Designing an antibody Fv against iridescent virus protein 029R

The target was uncharacterized protein 029R from Invertebrate iridescent virus 6. Its modelled site spanned a charged loop, an asparagine-rich stretch of loop and strand, and neighbouring helices.

Target sequence: MVERLGIAVEDRSPKLRKQAIRERFVLFKKNTERVEKYEYYAIRGQSIYINGRLSKLQSERYPKMIILLDIFCQPNPRNLFLRFKERIDGKSEWENNFTYAGNNIGCTKEMESDMIRIFNELDDEKRDV

Starting binder: VH: QVQLVQSGAEVKKPGASVKVSCKASGYTFTKSFINWVRQAPRQGLEWMGMIRADDGAKRYAQKFKDRVTMTRDTSTSTVYMELSSLRSEDTAVYYCARDLQTRRRGSLEYWGQGTLVTVSS VL: DIVMTQTPLSLSVTPGQPASISCRSSESLEELFLDGLLYWYLHKPGQPPQLLIYLVSNRYSGVPDRFSGSGSGTDFTLKISRVEAEDVGVYYCMQELEPPYTFGGGTKVEIK

The predicted pose of the binder on its target:
Amino acid sequence: MVERLGIAVEDRSPKLRKQAIRERFVLFKKNTERVEKYEYYAIRGQSIYINGRLSKLQSERYPKMIILLDIFCQPNPRNLFLRFKERIDGKSEWENNFTYAGNNIGCTKEMESDMIRIFNELDDEKRDV
Amino acid sequence: QVQLVQSGAEVKKPGASVKVSCKASGYTFTKSFINWVRQAPRQGLEWMGMIRADDGAKRYAQKFKDRVTMTRDTSTSTVYMELSSLRSEDTAVYYCARDLQTRRRGSLEYWGQGTLVTVSS
Amino acid sequence: DIVMTQTPLSLSVTPGQPASISCRSSESLEELFLDGLLYWYLHKPGQPPQLLIYLVSNRYSGVPDRFSGSGSGTDFTLKISRVEAEDVGVYYCMQELEPPYTFGGGTKVEIK
Repeated sequence: MVERLGIAVEDRSPKLRKQAIRERFVLFKKNTERVEKYEYYAIRGQSIYINGRLSKLQSERYPKMIILLDIFCQPNPRNLFLRFKERIDGKSEWENNFTYAGNNIGCTKEMESDMIRIFNELDDEKRDV
Repeated sequence: QVQLVQSGAEVKKPGASVKVSCKASGYTFTKSFINWVRQAPRQGLEWMGMIRADDGAKRYAQKFKDRVTMTRDTSTSTVYMELSSLRSEDTAVYYCARDLQTRRRGSLEYWGQGTLVTVSS
Repeated sequence: DIVMTQTPLSLSVTPGQPASISCRSSESLEELFLDGLLYWYLHKPGQPPQLLIYLVSNRYSGVPDRFSGSGSGTDFTLKISRVEAEDVGVYYCMQELEPPYTFGGGTKVEIK
């Protein structure tokens, strides 16, 4: 009888829906007290899914995680992590200093600031598009 | 070509120690982890720990934490695994295996030939 | 520790027939992402283990296309579309999400 999906009316708050579905990129350091092959993690998705996932990861696996970047991507963004890999792949001084497994990233402590800088540069490159 | 060559088989008595070597070649040794995995007779594979070749930092499985020591020598591109206070259940083939930091994203894609360690009275 | 449970323990397969091996993890390897750190290895008699599949579904270099991996969350599958004589051995899944890295108990594949 009542399909509470009265389509046009239930979407009366497009700003709240836009914020919930905005693409977000989070880079965090796992910050365990032990040796890890992959000290960092790059997570991307709709903001609401990211909040849930980060909370679960912190409570269940990485209680001391440190958020290094938390970026709201432009609508319909190119995959920021994929662009990072492409930037690194073409540079001999970088390609042997980063390793990946899915969204996991490994690098030396010396490369952490470079990694953060490169992600910021890539994000800035798409703001005017 | 990438190779991991291990030292030869060992026979030990309970309570002794064994030190197995794993010499790496064909790649940049310091850009990798070397893992140790063993297989007891009629059993599955068991990860023992790993060592980061660059700085020698180590992660051991809790089961072996008090008995295993992993070291490396960057001048010879060699990793060593020492297991102390041996028991008969430590009889196994011990493998070293490399994590290659490459764009291929493999893990444990190159293994040594294995070293049989037999612990018997 | 993350426990990896494989089924079946053994398979006896007529050459040319398909085979399917299940691997279940005690914890989700990644619910929001399908890039789980899940790997498949083949251990043939007299040889060290060899990598077949990395990151759930990617065939390692040189691995024939009759091998395929799939799955998400806690449930993963290795399929061999047509088993050949050279496929005999013990198959292991392994997780790399969190040390200690753990293997399944193994699935022995034999030719009938």

H: and L: mark the binder's heavy and light chains, and unprefixed residues belong to the target. Numbering runs sequentially along each chain, not by an antibody scheme. Nothing was measured in a lab; every structure and outcome was a computed prediction.

Initially, target K37 formed salt bridges with H:D99 and L:E96 and lay against H:F33, H:M50 and L:Y101. Each candidate was built on and compared with the current lead, at first the starting binder.

1. The takeaway for H:K31→Q + H:D99→W + L:S28→Y was that predicted binding deteriorated. In CDR-H3, tryptophan lay against K37, Y38 and T99 but gave up the K37 salt bridge. H:Q31 lost the hydrogen bond to N97, and L:Y28 made no lasting contact. The pose shifted, perhaps to accommodate the bulky tryptophan.

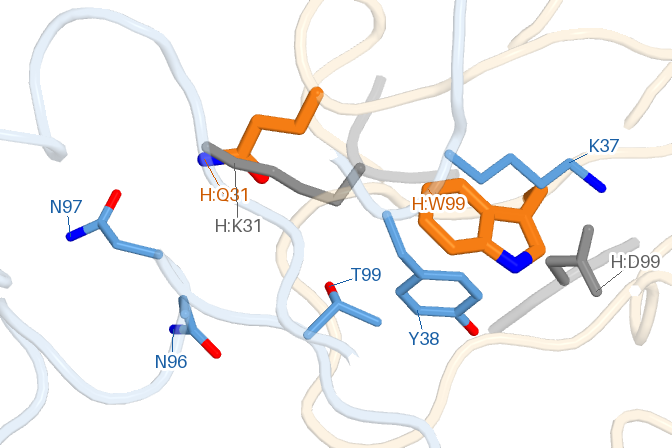
H:D99→W and H:K31→Q near K37, Y38 and N97, with old side chains gray, new ones orange and target residues blue. In every panel, a dashed line is a polar contact in that particular model; the text follows the consensus of the predictions, so the two can differ.

2. In this binder, L:E31→D did not appreciably alter predicted binding. The shorter CDR-L1 acid gained a salt bridge to K56 and a backbone hydrogen bond to R53. Losses elsewhere, including the bond from H:N35 to K37, may have offset these.

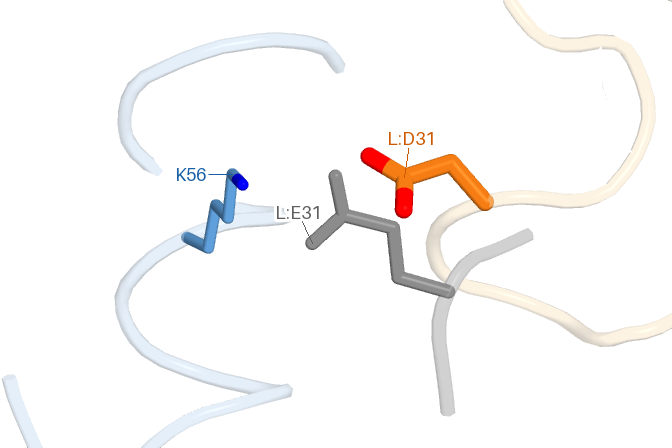
L:E31→D beside K56.

3. It seemed that H:R103→N + L:L32→S + L:F33→D left computed affinity about where it was. CDR-H3 traded salt bridges with D89 and E95 for a backbone hydrogen bond to T99. CDR-L1 gave up packing against I43 and R53, while its serine bonded to Y49 and its aspartate met N103. The shifted pose apparently compensated.

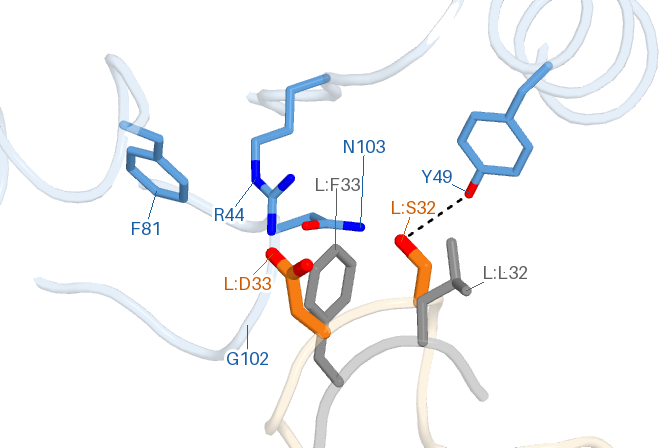
L:F33→D and L:L32→S near Y49 and N103, with the old binder overlaid on the new pose.

4. With H:K58→T + H:D99→S + L:L32→D + L:F33→Y, the binder's predicted hold loosened greatly. No reliable pose emerged. Removing both an acidic partner of K37 and the leucine that had rested on Y49 and R53 may have weakened two patches at once.

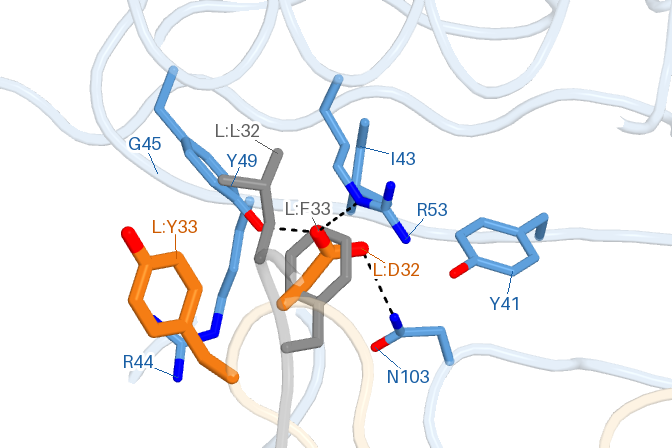
L:L32→D and L:F33→Y near I43, Y49 and R53.

5. The modelled affinity of H:R105→L + L:E31→D + L:L32→D + L:E98→W came out behind the current lead. Tryptophan in CDR-L3 lost a salt bridge to R61 and only grazed E36. L:D32 exchanged packing on Y49 and R53 for backbone hydrogen bonds, while the other two new residues hardly reached the target. Either loss could have contributed.

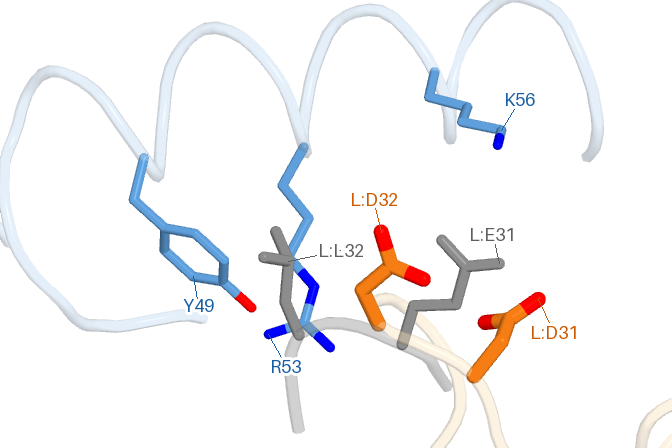
L:L32→D and L:E31→D near Y49, R53 and K56.

6. When the binder took on L:D35→L + L:E96→L + L:P99→K, its expected engagement was severely impaired. The pose was uncertain, but L:D35 had previously bonded to the N103 backbone and L:E96 had paired with K37. Losing that acid while adding a lysine to CDR-L3 plausibly made the loop less welcoming to K37.

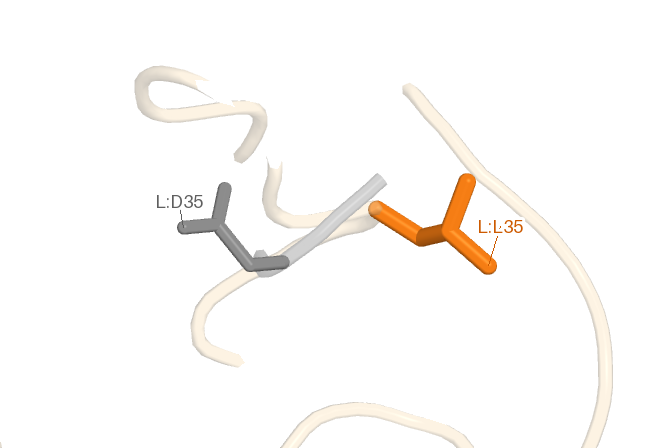
L:D35→L, with the old binder overlaid on the new pose.

7. For H:R59→F + H:R105→F + L:E96→W, the upshot was that predicted binding deteriorated sharply, leaving no trustworthy pose. Aromatic rings could not reproduce the salt bridges from H:R59 to E36 and from L:E96 to K37, a likely cost on this charged loop.

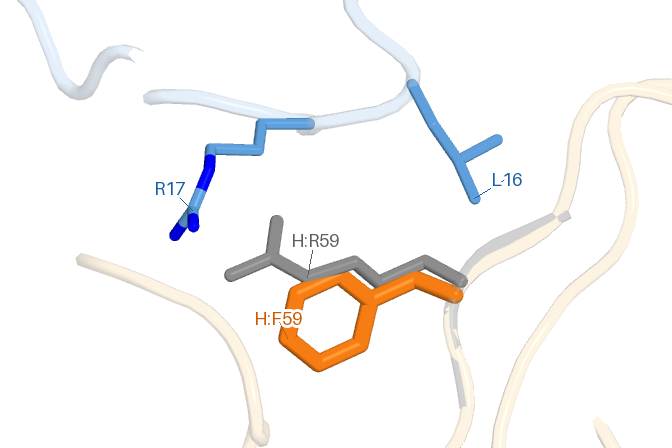
H:R59→F near target L16 and R17, with the old binder overlaid on the new pose.

8. In this binder, H:M50→Y + H:R59→Q + H:D99→M + L:L97→Q made little difference to computed binding. Salt bridges to E36 and K37 disappeared, and L:Q97 only brushed R61. However, H:M99 still lay against K37, and both H:Y50 and H:Q59 bonded to the V35 backbone in a shifted pose. The charge of H:D99 thus seemed dispensable in this setting.

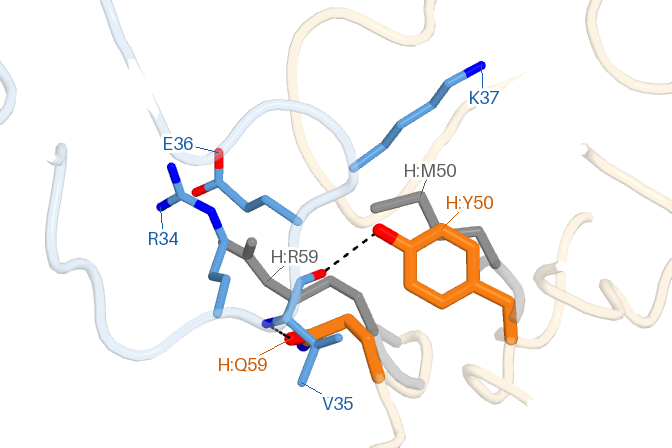
H:R59→Q and H:M50→Y beside R34, V35, E36 and K37.

9. It appeared that H:F33→E + L:L55→Y + L:E96→I + L:Y101→E left predicted affinity far lower. The binder could not be placed with confidence. Two aromatic neighbours of K37 and one of its salt bridges were removed together, probably dismantling its pocket, and the leucine against A101 changed too.

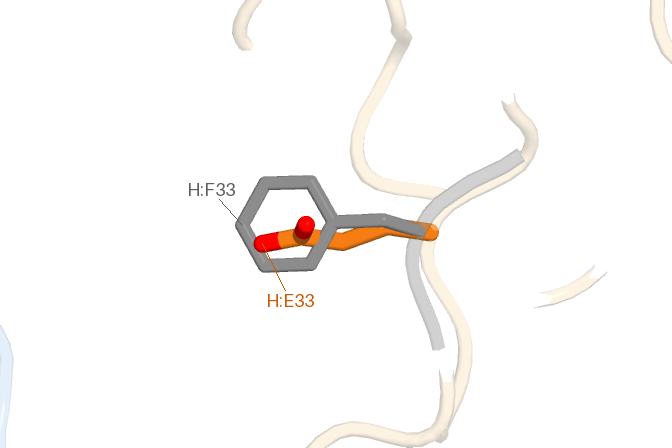
H:F33→E, with the old binder overlaid on the new pose.

10. With H:K31→Y + H:F33→R + H:R59→F, the modelled hold loosened drastically, and no dependable pose remained. H:F33 had covered V35 and K37, so arginine there may have repelled the lysine. The side chains that had bonded to N97 and E36 were also gone.

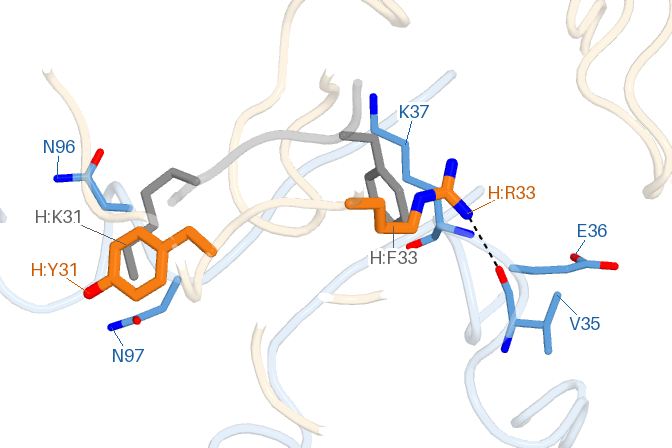
H:F33→R and H:K31→Y near V35, K37 and N97.

11. Set against the current lead, the predicted affinity of H:M50→G + H:R59→D + H:Q101→S came out about even. In CDR-H2, aspartate turned a like-charge encounter with R34 into a salt bridge, but gave up the one to E36. H:S101 bonded to N96 and T99, while glycine lost the packing on K37. Gains and losses seemingly cancelled.

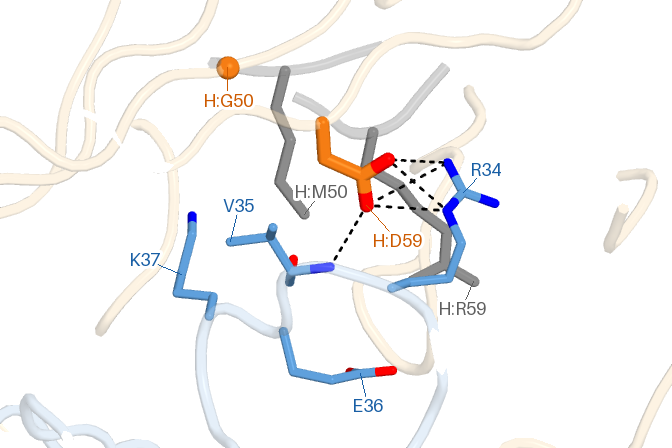
H:R59→D and H:M50→G beside R34, E36 and K37.

12. Once the binder carried L:F33→K + L:D35→T + L:P99→H, its computed engagement was badly impaired. The pose was too uncertain to read. Lysine put a positive charge where phenylalanine had touched I43 and R53, and a nearby acid was removed, so repulsion from R53 was one possible cause.

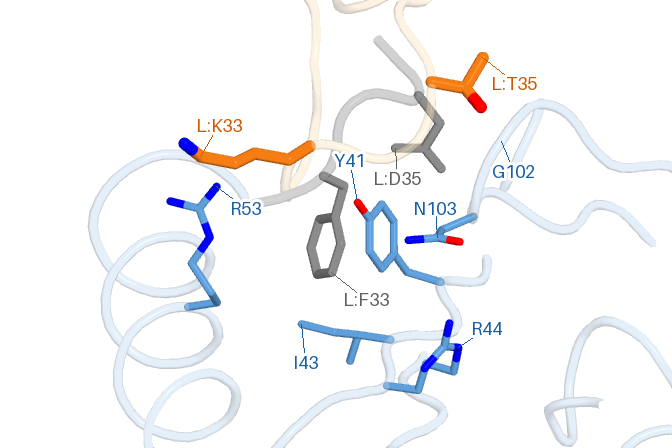
L:F33→K and L:D35→T near I43, R53 and N103.

13. The takeaway for H:R52→I + H:R105→F + L:E98→W was that predicted binding deteriorated steeply, with no credible pose. Of the original residues, only L:E98 had made a firm contact, its salt bridge to R61. The contacts did not explain so large a drop.

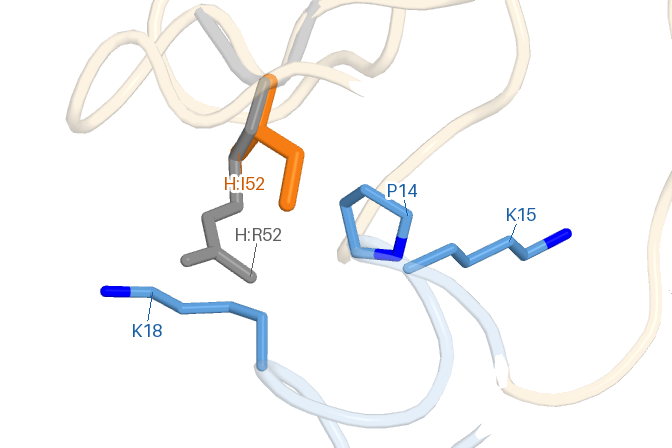
H:R52→I near P14, K15 and K18, with the old binder overlaid on the new pose.

14. In this binder, L:E30→L + L:F33→Q + L:L97→F boosted predicted binding, and the candidate became the current lead. Phenylalanine kept the CDR-L3 contact with R61, perhaps offering the arginine a broader face, while neither L:L30 nor L:Q33 held a contact. The pose shifted, bringing H:T102 onto N96 and N97 and parting H:R103 from D89. No single replacement could be credited.

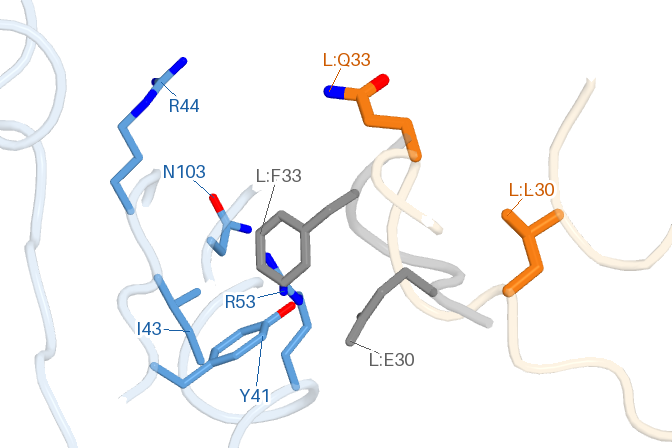
L:F33→Q and L:E30→L with Y41, I43 and R53.

15. It seemed that L:L32→E left modelled affinity essentially where it was. The leucine had no stable contact in the current lead, whereas glutamate bonded to Y49 and paired with R53. The cost of stripping water from these groups may have absorbed the benefit, and the replacement was not kept.

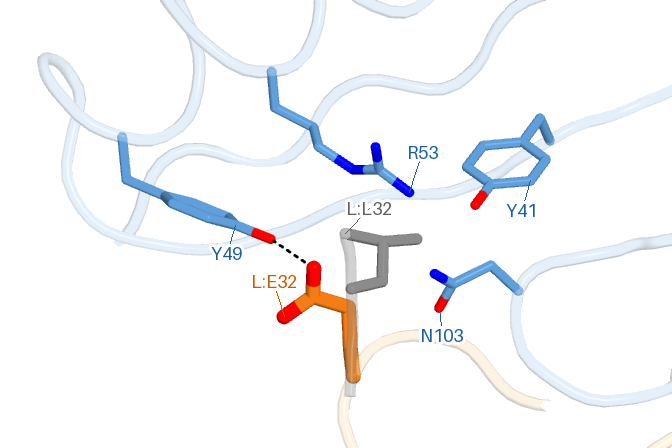
L:L32→E beside Y49 and R53.

16. With H:K31→N + H:R59→V + H:T102→M, the predicted hold was about unchanged. In a shifted pose, the CDR-H1 asparagine bonded to the G106 backbone and met C107 and T108. That may have balanced the hydrogen bonds lost to V35 and N96 and the salt bridge lost to E36.

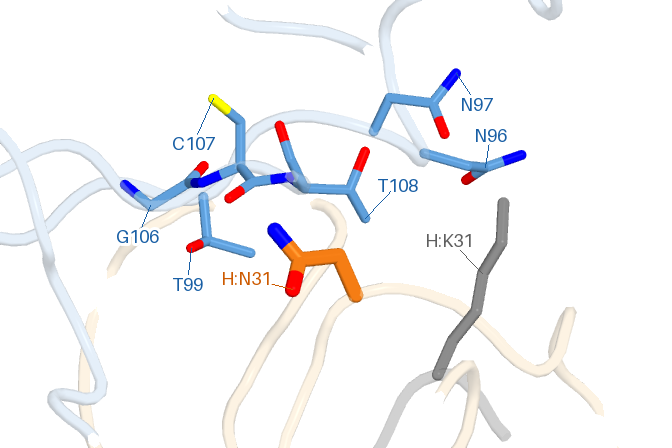
H:K31→N near N97, G106, C107 and T108.

17. The computed affinity of H:T102→H came out slightly ahead, making it the current lead. Threonine had contacted N96 and N97, yet histidine merely grazed E95. The small gain may have been indirect, since the pose moved, H:S107 bonded to K37 and H:K31 settled against N96.

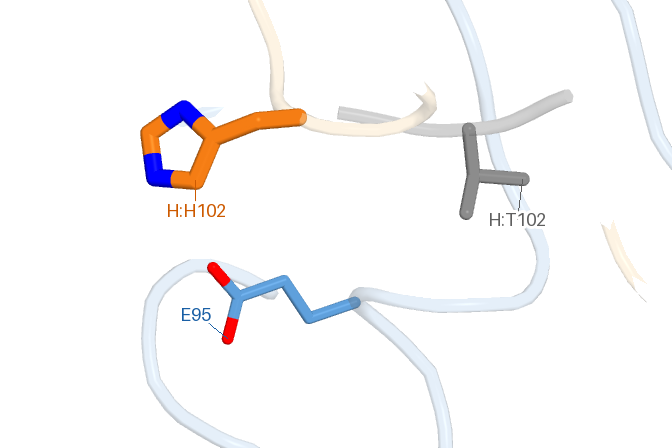
H:T102→H near E95, with the old binder overlaid on the new pose.

18. When the binder took on H:K31→H + H:R52→K + H:R104→W, its predicted engagement was probably impaired. Histidine added contacts with F98, G106 and C107, and tryptophan lay on target L82 and K85. But H:K52 lost the E39 salt bridge, H:M50 and H:S107 let go of K37, and L:F97 left R61. Those losses may have mattered more.

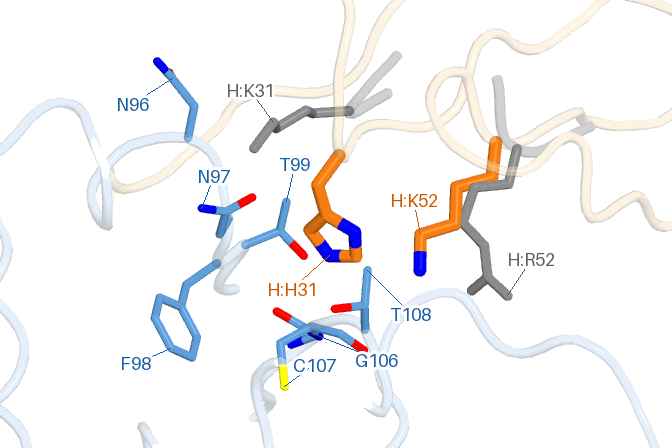
H:K31→H and H:R52→K with N97, F98, G106 and C107.

19. For H:Q101→F + L:Q33→E + L:Y60→F + L:P99→Y, the upshot was that predicted binding improved, and all four were kept. Where glutamine had rested only on T99, H:F101 spread across N97, T99, G106, C107 and T108. L:Y99 bonded to the K37 backbone, whereas proline had just brushed E36. The other two made no lasting contact, and L:E98 lost its bridge to R61. H:F101 and L:Y99 were plausible contributors, though neither was tested alone.

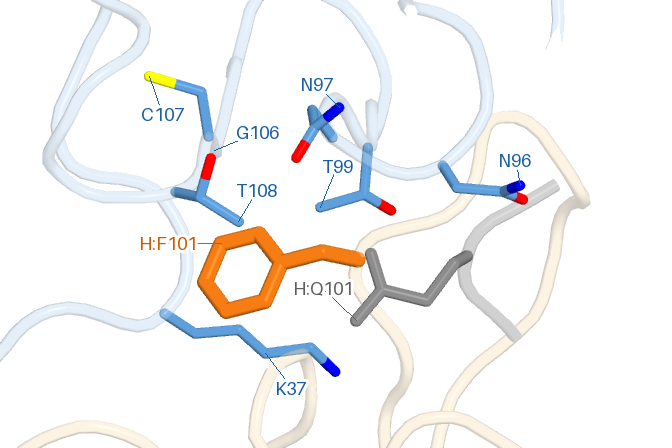
H:Q101→F among N97, T99, G106, C107 and T108.

Candidate 19 was the best overall, combining H:Q101→F + H:T102→H + L:E30→L + L:F33→E + L:Y60→F + L:L97→F + L:P99→Y. Its predicted binding was far better than the starting binder's, with moderate confidence in the modelled interface.

Final binder: VH: QVQLVQSGAEVKKPGASVKVSCKASGYTFTKSFINWVRQAPRQGLEWMGMIRADDGAKRYAQKFKDRVTMTRDTSTSTVYMELSSLRSEDTAVYYCARDLFHRRRGSLEYWGQGTLVTVSS VL: DIVMTQTPLSLSVTPGQPASISCRSSESLLELELDGLLYWYLHKPGQPPQLLIYLVSNRFSGVPDRFSGSGSGTDFTLKISRVEAEDVGVYYCMQEFEYPYTFGGGTKVEIK

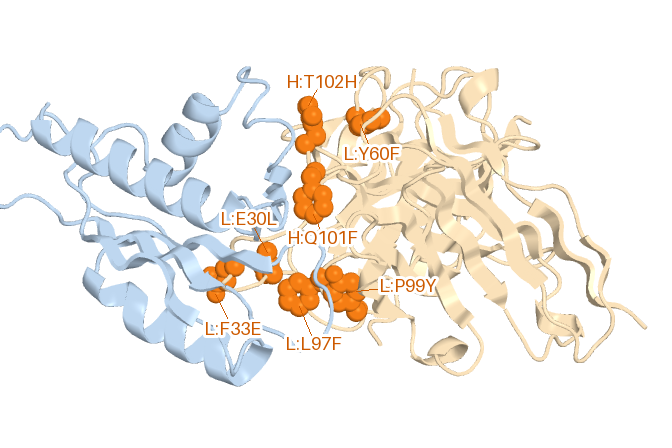
The whole complex, with the target pale blue, the binder pale orange and side chains that differ from the start as orange spheres.

The predictions favored an acidic, partly aromatic pocket for K37, built from L:E96, H:D99 and H:F33, with hydrogen bonds from H:S107 and L:Y99. They also favored CDR-H3 lying along the asparagine-rich stretch, with an aromatic ring at H:101 and backbone bonds from H:H102 and H:R103 to F98. On the helical side, the best model held R61 with aromatic L:F97 and acidic L:E31, while L:L32 covered I43, R53 and target L57.

The predictions argued against a hydrophobic residue at L:96, a charge at H:33, phenylalanine at H:59, tryptophan at L:98 and the loss of L:D35, although each appeared only alongside other replacements. Glutamine, aspartate and valine were tolerated at H:59, and extra salt bridges from CDR-L1 brought no clear gain alone. Overall, the models favored preserving the K37 pocket and adding aromatic packing on R61 and around T99.